Substitutions in a nanobody against profilin

The target was profilin from Cyberlindnera jadinii.

Target sequence: MVENELRRLVEESGILSPEGALLFSKDGVLGSYGVAKLEDFDDLRDLKLTKEGFGLYELHSYKILILAKGNETLAVYTKSRP

Starting nanobody, numbered sequentially rather than by an antibody scheme: QVQLQESGGGLVQAGGSLRLSCAASEHTDSISALGWFRQAPGKEREFVAAIFLDFGYRYYADSVKGRFTISRDNAKRTQYLQMSSLKPEDTAVYYCAAEESNRPSVEEEDYDYWGQGTQVTVSS

This is the structural model for those sequences.
Amino acid sequence: MVENELRRLVEESGILSPEGALLFSKDGVLGSYGVAKLEDFDDLRDLKLTKEGFGLYELHSYKILILAKGNETLAVYTKSRP
Amino acid sequence: QVQLQESGGGLVQAGGSLRLSCAASEHTDSISALGWFRQAPGKEREFVAAIFLDFGYRYYADSVKGRFTISRDNAKRTQYLQMSSLKPEDTAVYYCAAEESNRPSVEEEDYDYWGQGTQVTVSS
Repeated sequence: MVENELRRLVEESGILSPEGALLFSKDGVLGSYGVAKLEDFDDLRDLKLTKEGFGLYELHSYKILILAKGNETLAVYTKSRP
Repeated sequence: QVQLQESGGGLVQAGGSLRLSCAASEHTDSISALGWFRQAPGKEREFVAAIFLDFGYRYYADSVKGRFTISRDNAKRTQYLQMSSLKPEDTAVYYCAAEESNRPSVEEEDYDYWGQGTQVTVSS
């Protein structure tokens, strides 16, 4: 996924002030932008999520909202409060 | 210590609407999430909706998605749950809750402050 398509996906989610995102599947990273680093996949891939595919995490001083749908998982990074 | 007070519960017919309010006793810069839970008779308390303040993100349980809307008025220290298209299965005591930790969650065990609950009864 090209970076501009990922940015658009994050904007459509309604999340305020995103500083980066990582989109991945069980097999690897599909896209990233901003402060998200590819190696974060190793920390995020096995996180426990609710049955609805939702999770919250902290990594490297960022708060991360995790949204899983189908075979894809979106991690959105922020440091600022809306 | 934050104290939470729900109001706006009552009896409403199926298909109707109701707005719940939750007032907080003071401003709290440490609150990371504001939420609503509900408990029907004989059942465990379940998650309904939350606002995750660091993200500005509103999250809903599948059973209420599209029918309920959570919102907040910071100036009044009040959060709201607008309920529409109500069904008899929405009958429950509704609790507002707030989470102070840096690990916002949809799990009730992670919420630090709770109201006493307000009854919502939906008749057929």

All structures and outcomes below are computational predictions, not laboratory measurements.

Round 1. S30Q with Y57L lowered predicted affinity and was discarded. Binder Ser30, in CDR1, had only grazed target Arg81, whereas Tyr57, in CDR2, had rested against target Phe54, Leu65 and Leu67. The variant could not be placed reliably. Leucine may be too small to cover this hydrophobic patch.

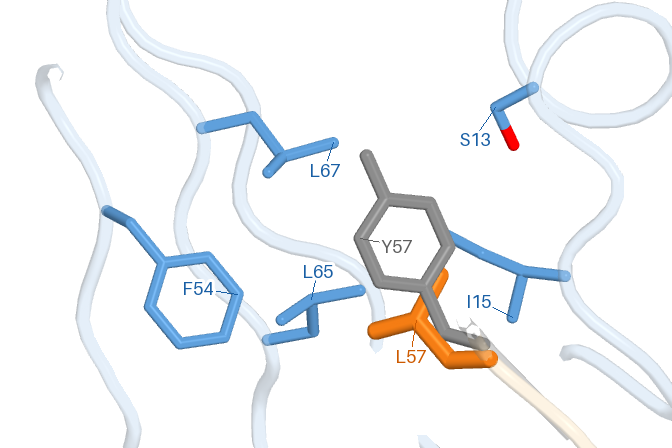
Y57L overlaid on the earlier pose near target Phe54, Leu65 and Leu67, with the old side chain gray, the new orange and target residues blue. Here and below, any dashes link polar atoms that lie close in one sampled model; the text follows the consensus of the predictions, so the two can differ.

Round 2. S32V and D54K were predicted to destabilize the complex and were dropped. Binder Ser32 (CDR1) had no lasting contact, but Asp54 (CDR2) had formed salt bridges with target Lys63 and Arg81. Although the new pose was uncertain, lysine would plausibly replace that attraction with repulsion.

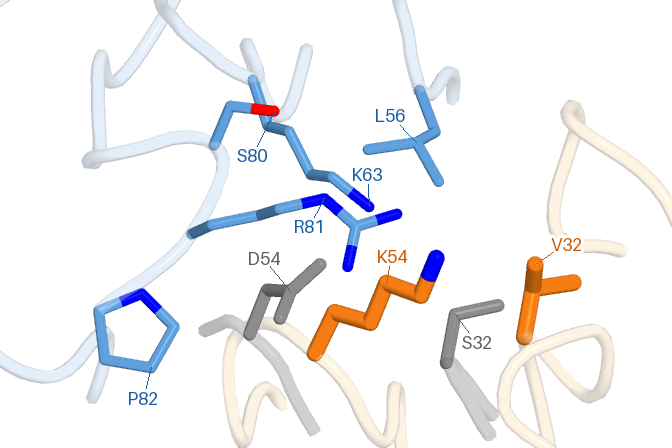
D54K and S32V with target Leu56, Lys63 and Arg81.

Round 3. With D54T and P104I, predicted affinity decreased, so the parent sequence stood. No dependable pose emerged. Threonine lacks the charge that paired binder Asp54 with target Lys63 and Arg81, while isoleucine may have reshaped CDR3 where Pro104 had met target Leu56.

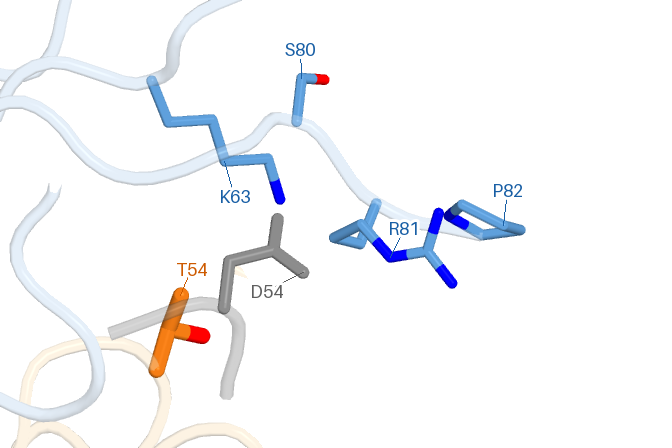
D54T with target Lys63 and Arg81.

Round 4. F55I plus N102Y gave lower predicted affinity and was not retained. Binder Phe55 (CDR2) had nestled among target Ile15, Leu56, Lys63, Ile64, Leu65 and Thr78, with a backbone hydrogen bond to Leu16. Binder Asn102 (CDR3) had hydrogen-bonded to target Lys63. The variant's placement was unresolved, but branched isoleucine may fill a site suited to a flat ring poorly.

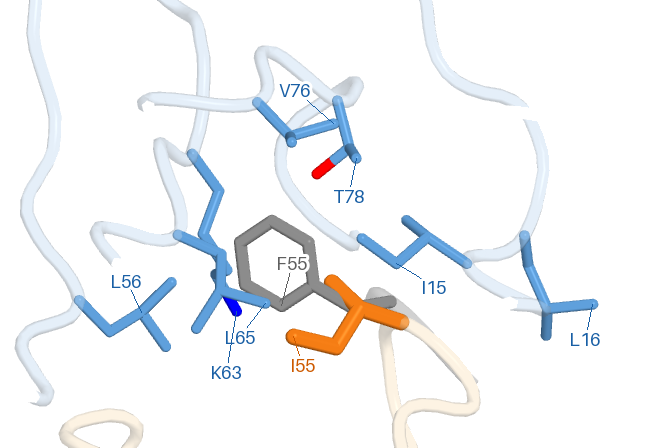
F55I with target Ile15, Leu56, Leu65 and Thr78.

Round 5. Y57D and Y59Q were predicted to destabilize the complex, leaving the parent sequence unchanged. Binder Tyr59 (CDR2) had lain against target Glu52 and Phe54. No reliable pose was obtained, though putting aspartate against the nonpolar patch that binder Tyr57 had covered would probably be costly.

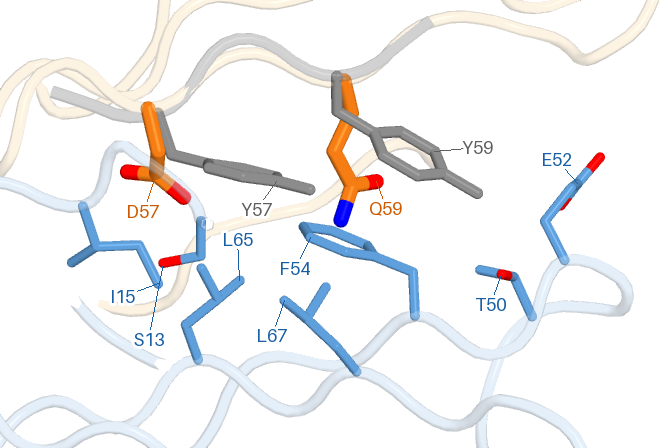
Y57D and Y59Q overlaid on the earlier pose near target Glu52, Phe54 and Leu67.

Round 6. Y57W with Y59E increased predicted affinity, and the variant became the parent sequence. Binder Trp57 kept target Leu65 and Leu67 and exchanged Phe54 for Ile15, while binder Glu59 kept target Phe54 but left Glu52. In addition, binder framework residue Phe47 reached target Phe54, and binder Phe52 reached target Leu65. The larger indole probably covered the hydrophobic surface better, although neither substitution was tested alone.

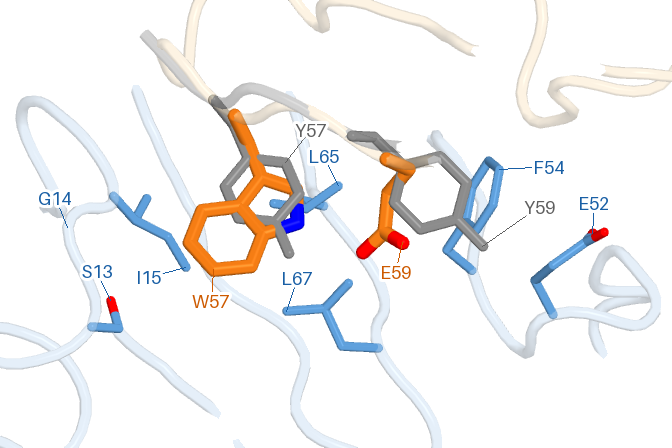
Y57W and Y59E with target Ile15, Phe54, Leu65 and Leu67.

Round 7. Predicted affinity was lower for F52Y with P104M, and neither was kept. Binder Phe52 (CDR2) had contacted target Phe54, Leu56 and Leu65, and binder Pro104 had contacted target Leu56 and Tyr57. The pose became uncertain. Burying a hydroxyl among nonpolar residues, or losing proline's rigidity, could account for the decrease.

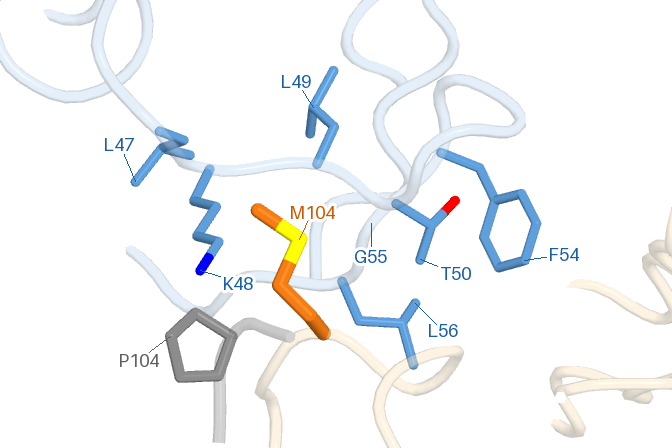
P104M overlaid on the earlier pose near target Phe54, Gly55 and Leu56.

Round 8. G56N and E107P were predicted to stabilize the complex and were carried forward. Binder Gly56 (CDR2) had only skimmed target Gly14 and Leu16, whereas Asn56 settled against Leu16. In CDR3, Glu107 had brushed target Thr50, whereas Pro107 lay against Thr50 and Gly55. Binder Val106 shifted from target Thr50 and Phe54 to Lys48. Closer packing at either substituted position may have helped.

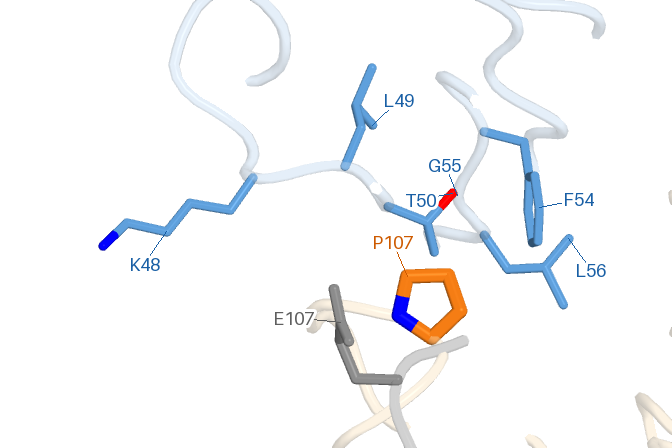
E107P with target Lys48, Thr50 and Gly55.

Round 9. F52R with F55Y sharply decreased predicted affinity and was rejected. Both binder phenylalanines had occupied largely nonpolar surroundings that included target Leu56 and Leu65. The variant had no trustworthy pose, but introducing a charge and a hydroxyl there probably carried a desolvation penalty.

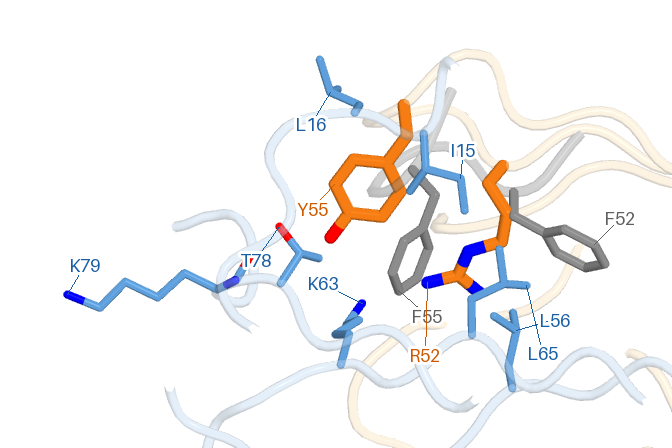
F55Y and F52R overlaid on the earlier pose near target Ile15, Leu56 and Leu65.

Round 10. S32K and F55H gave much lower predicted affinity and were also dropped. Binder Ser32 had sat at the edge of target Leu56, Lys63 and Arg81, where lysine might be repelled. Histidine offered a smaller, more polar ring for the hydrophobic site of binder Phe55. Neither explanation could be checked, as the pose was unresolved.

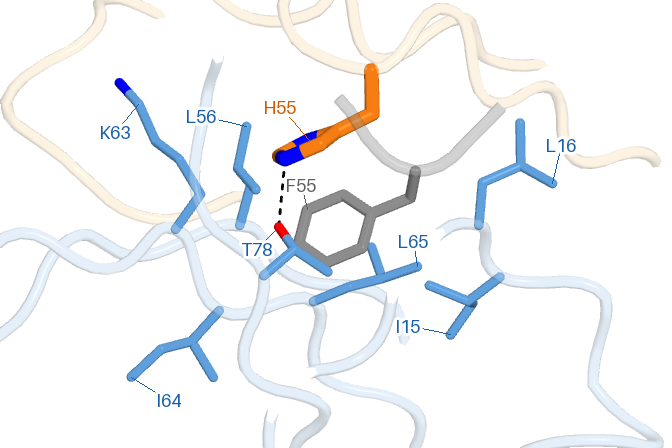
F55H with target Ile15, Leu56, Lys63 and Leu65.

Round 11. D54T with N102Q was predicted to destabilize the complex greatly, so the parent sequence remained. Binder Thr54 touched target Lys63 and Thr78 but lacked the salt bridge and hydrogen bond that Asp54 had made with target Arg81. Binder Gln102 only grazed target Glu58, where Asn102 had made a backbone hydrogen bond. Binder Trp57 gained target Ser13, and binder Val106 lost target Lys48. The lost polar interactions probably dominated, consistent with rounds 2 and 3.

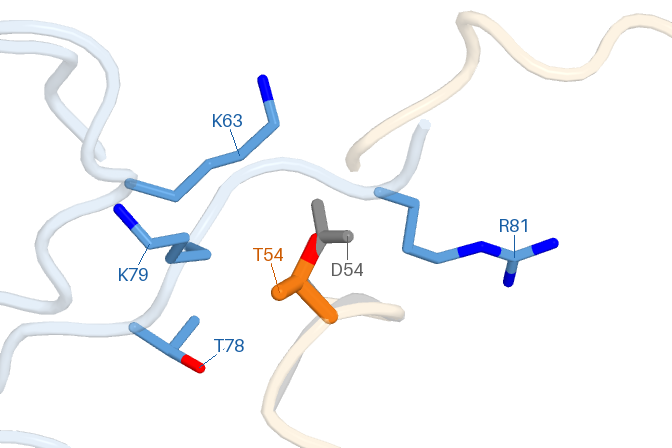
D54T with target Lys63, Thr78 and Arg81.

Round 12. Predicted affinity increased markedly with F52M and S105G, which entered the parent sequence. Binder Met52 retained phenylalanine's partners, target Phe54, Leu56 and Leu65. In CDR3, Ser105 had been only marginally close to target Leu56 and Tyr57, whereas Gly105 formed a backbone-to-backbone hydrogen bond with Leu56. Binder Val106 lost its contact with target Lys48. Flexible, nonpolar methionine may have fitted more snugly, and glycine may have let the loop approach, but their contributions were not separated.

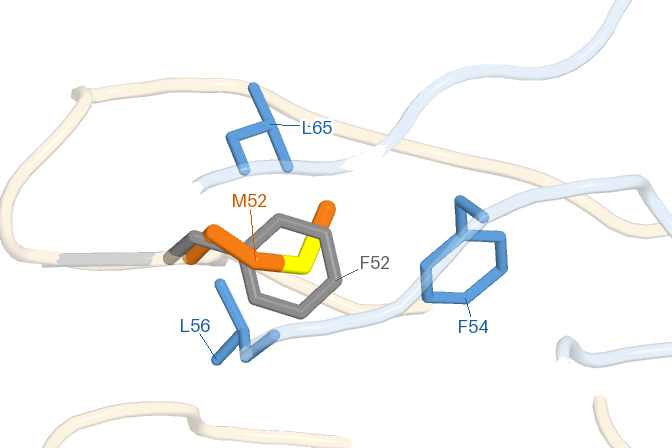
F52M with target Phe54, Leu56 and Leu65.

Round 13. N102K with P107Q gave higher predicted affinity and was adopted. Binder Pro107 had by then rested on target Lys48. Gln107 kept that contact, added target Thr50 and hydrogen-bonded to the backbone of target Lys48 and Leu49, suggesting that its amide suited this loop. Binder Pro104 gained target Leu56 and Glu58, although the Gly105 hydrogen bond disappeared. Binder Lys102, like Asn102 in the parent sequence, scarcely reached target Glu58, so contacts did not reveal its role.

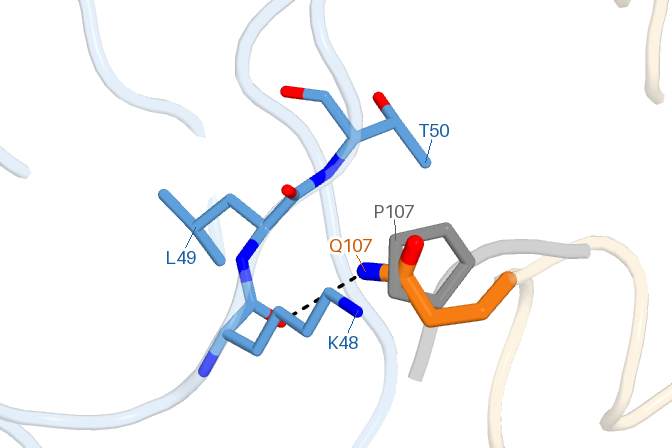
P107Q with target Lys48, Leu49 and Thr50.

Round 14. V106H and E109Q, both in CDR3, decreased predicted affinity and were not kept. Binder His106 held target Phe54 and Leu56 but lost Val106's contact with Gly55. Neutral Gln109 made no steady contact in place of Glu109's salt bridge to target Lys48. Binder Gln107 also released target Lys48, and Pro104 lost target Leu56, suggesting that the loop had loosened more broadly.

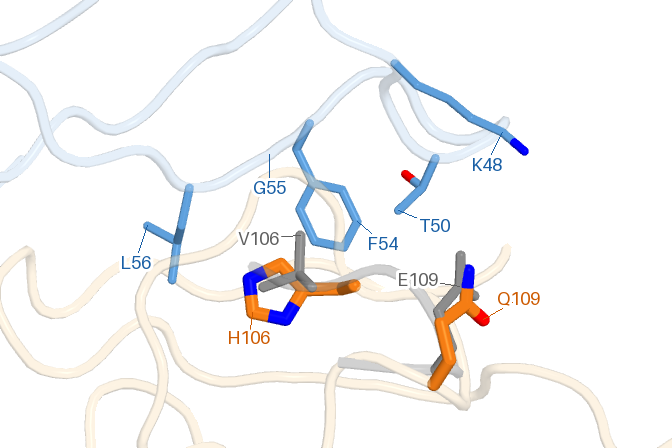
V106H and E109Q with target Lys48, Phe54, Gly55 and Leu56.

Round 15. For P104L with Q107T, predicted affinity was far lower, and the parent sequence stood. Binder Pro104 had lain against target Leu56, Tyr57 and Glu58, but Leu104 merely brushed Leu56. Binder Thr107 only grazed target Thr50, without Gln107's hydrogen bonds. Threonine was probably too short to reach the target backbone, and leucine may have failed to hold the loop's shape.

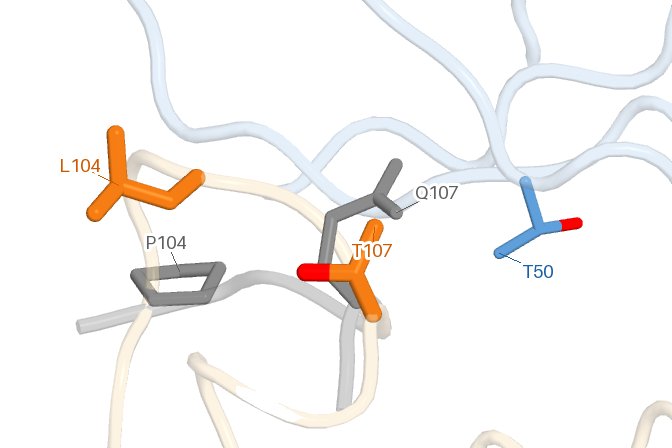
P104L and Q107T near target Thr50, with the old binder overlaid on the new pose.

Round 16. S32G with G105L was predicted to destabilize the complex and was discarded. Binder Gly32 stayed peripheral, near target Leu56 but no longer Lys63. Binder Leu105 made more contact than Gly105, meeting target Lys48 and forming a backbone hydrogen bond with Leu56. However, binder Pro104 lost target Leu56 and Glu58, and binder Gln107 lost its hydrogen bond to target Lys48. The bulkier residue may have gained its contacts at its neighbors' expense.

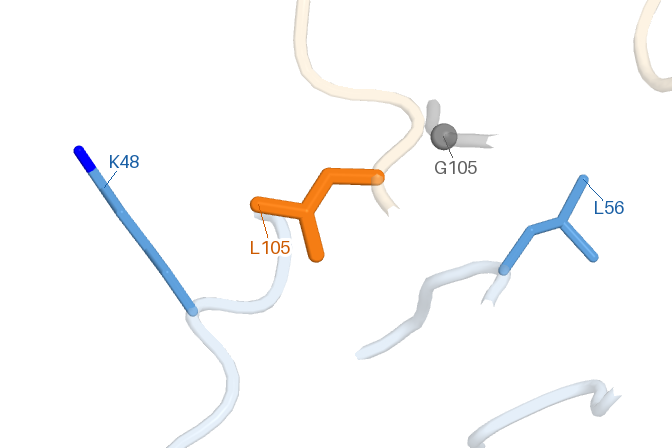
G105L with target Lys48 and Leu56.

The best design came from round 13 and carried F52M, G56N, Y57W, Y59E, N102K, S105G and E107Q. Its predicted affinity was much higher than that of the starting nanobody, and its interface was modelled with confidence.

Final sequence: QVQLQESGGGLVQAGGSLRLSCAASEHTDSISALGWFRQAPGKEREFVAAIMLDFNWREYADSVKGRFTISRDNAKRTQYLQMSSLKPEDTAVYYCAAEESKRPGVQEEDYDYWGQGTQVTVSS

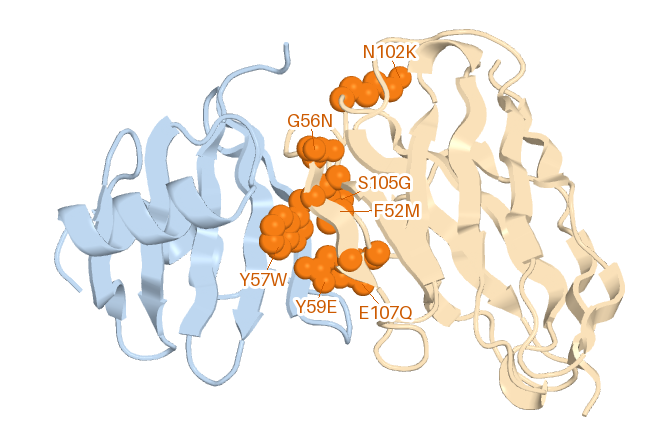
The final complex, with the target pale blue, the binder pale orange and side chains that differ from the start as orange spheres.

The predictions favored hydrophobic CDR2 side chains over target Ile15, Phe54, Leu56, Leu65 and Leu67: flexible methionine at binder position 52, phenylalanine at 55 and large, aromatic tryptophan at 57. Binder Phe47, Asn56 and Glu59 added packing around them. Acidic binder residues suited the target's lysines, with Asp54 facing Lys63 and Glu109 facing Lys48. In CDR3, the favored arrangement was rigid Pro104, small Gly105 and nonpolar Val106 along the target's Phe54–Glu58 strand, with the Gln107 amide reaching the backbone of target Lys48 and Leu49.

Because substitutions came in pairs, these preferences remain inferences. The predictions argued against added polarity at binder positions 52 and 55, smaller side chains at 55 and 57, loss of negative charge at 54 or 109, replacement of Pro104, bulk at 105 and threonine at 107.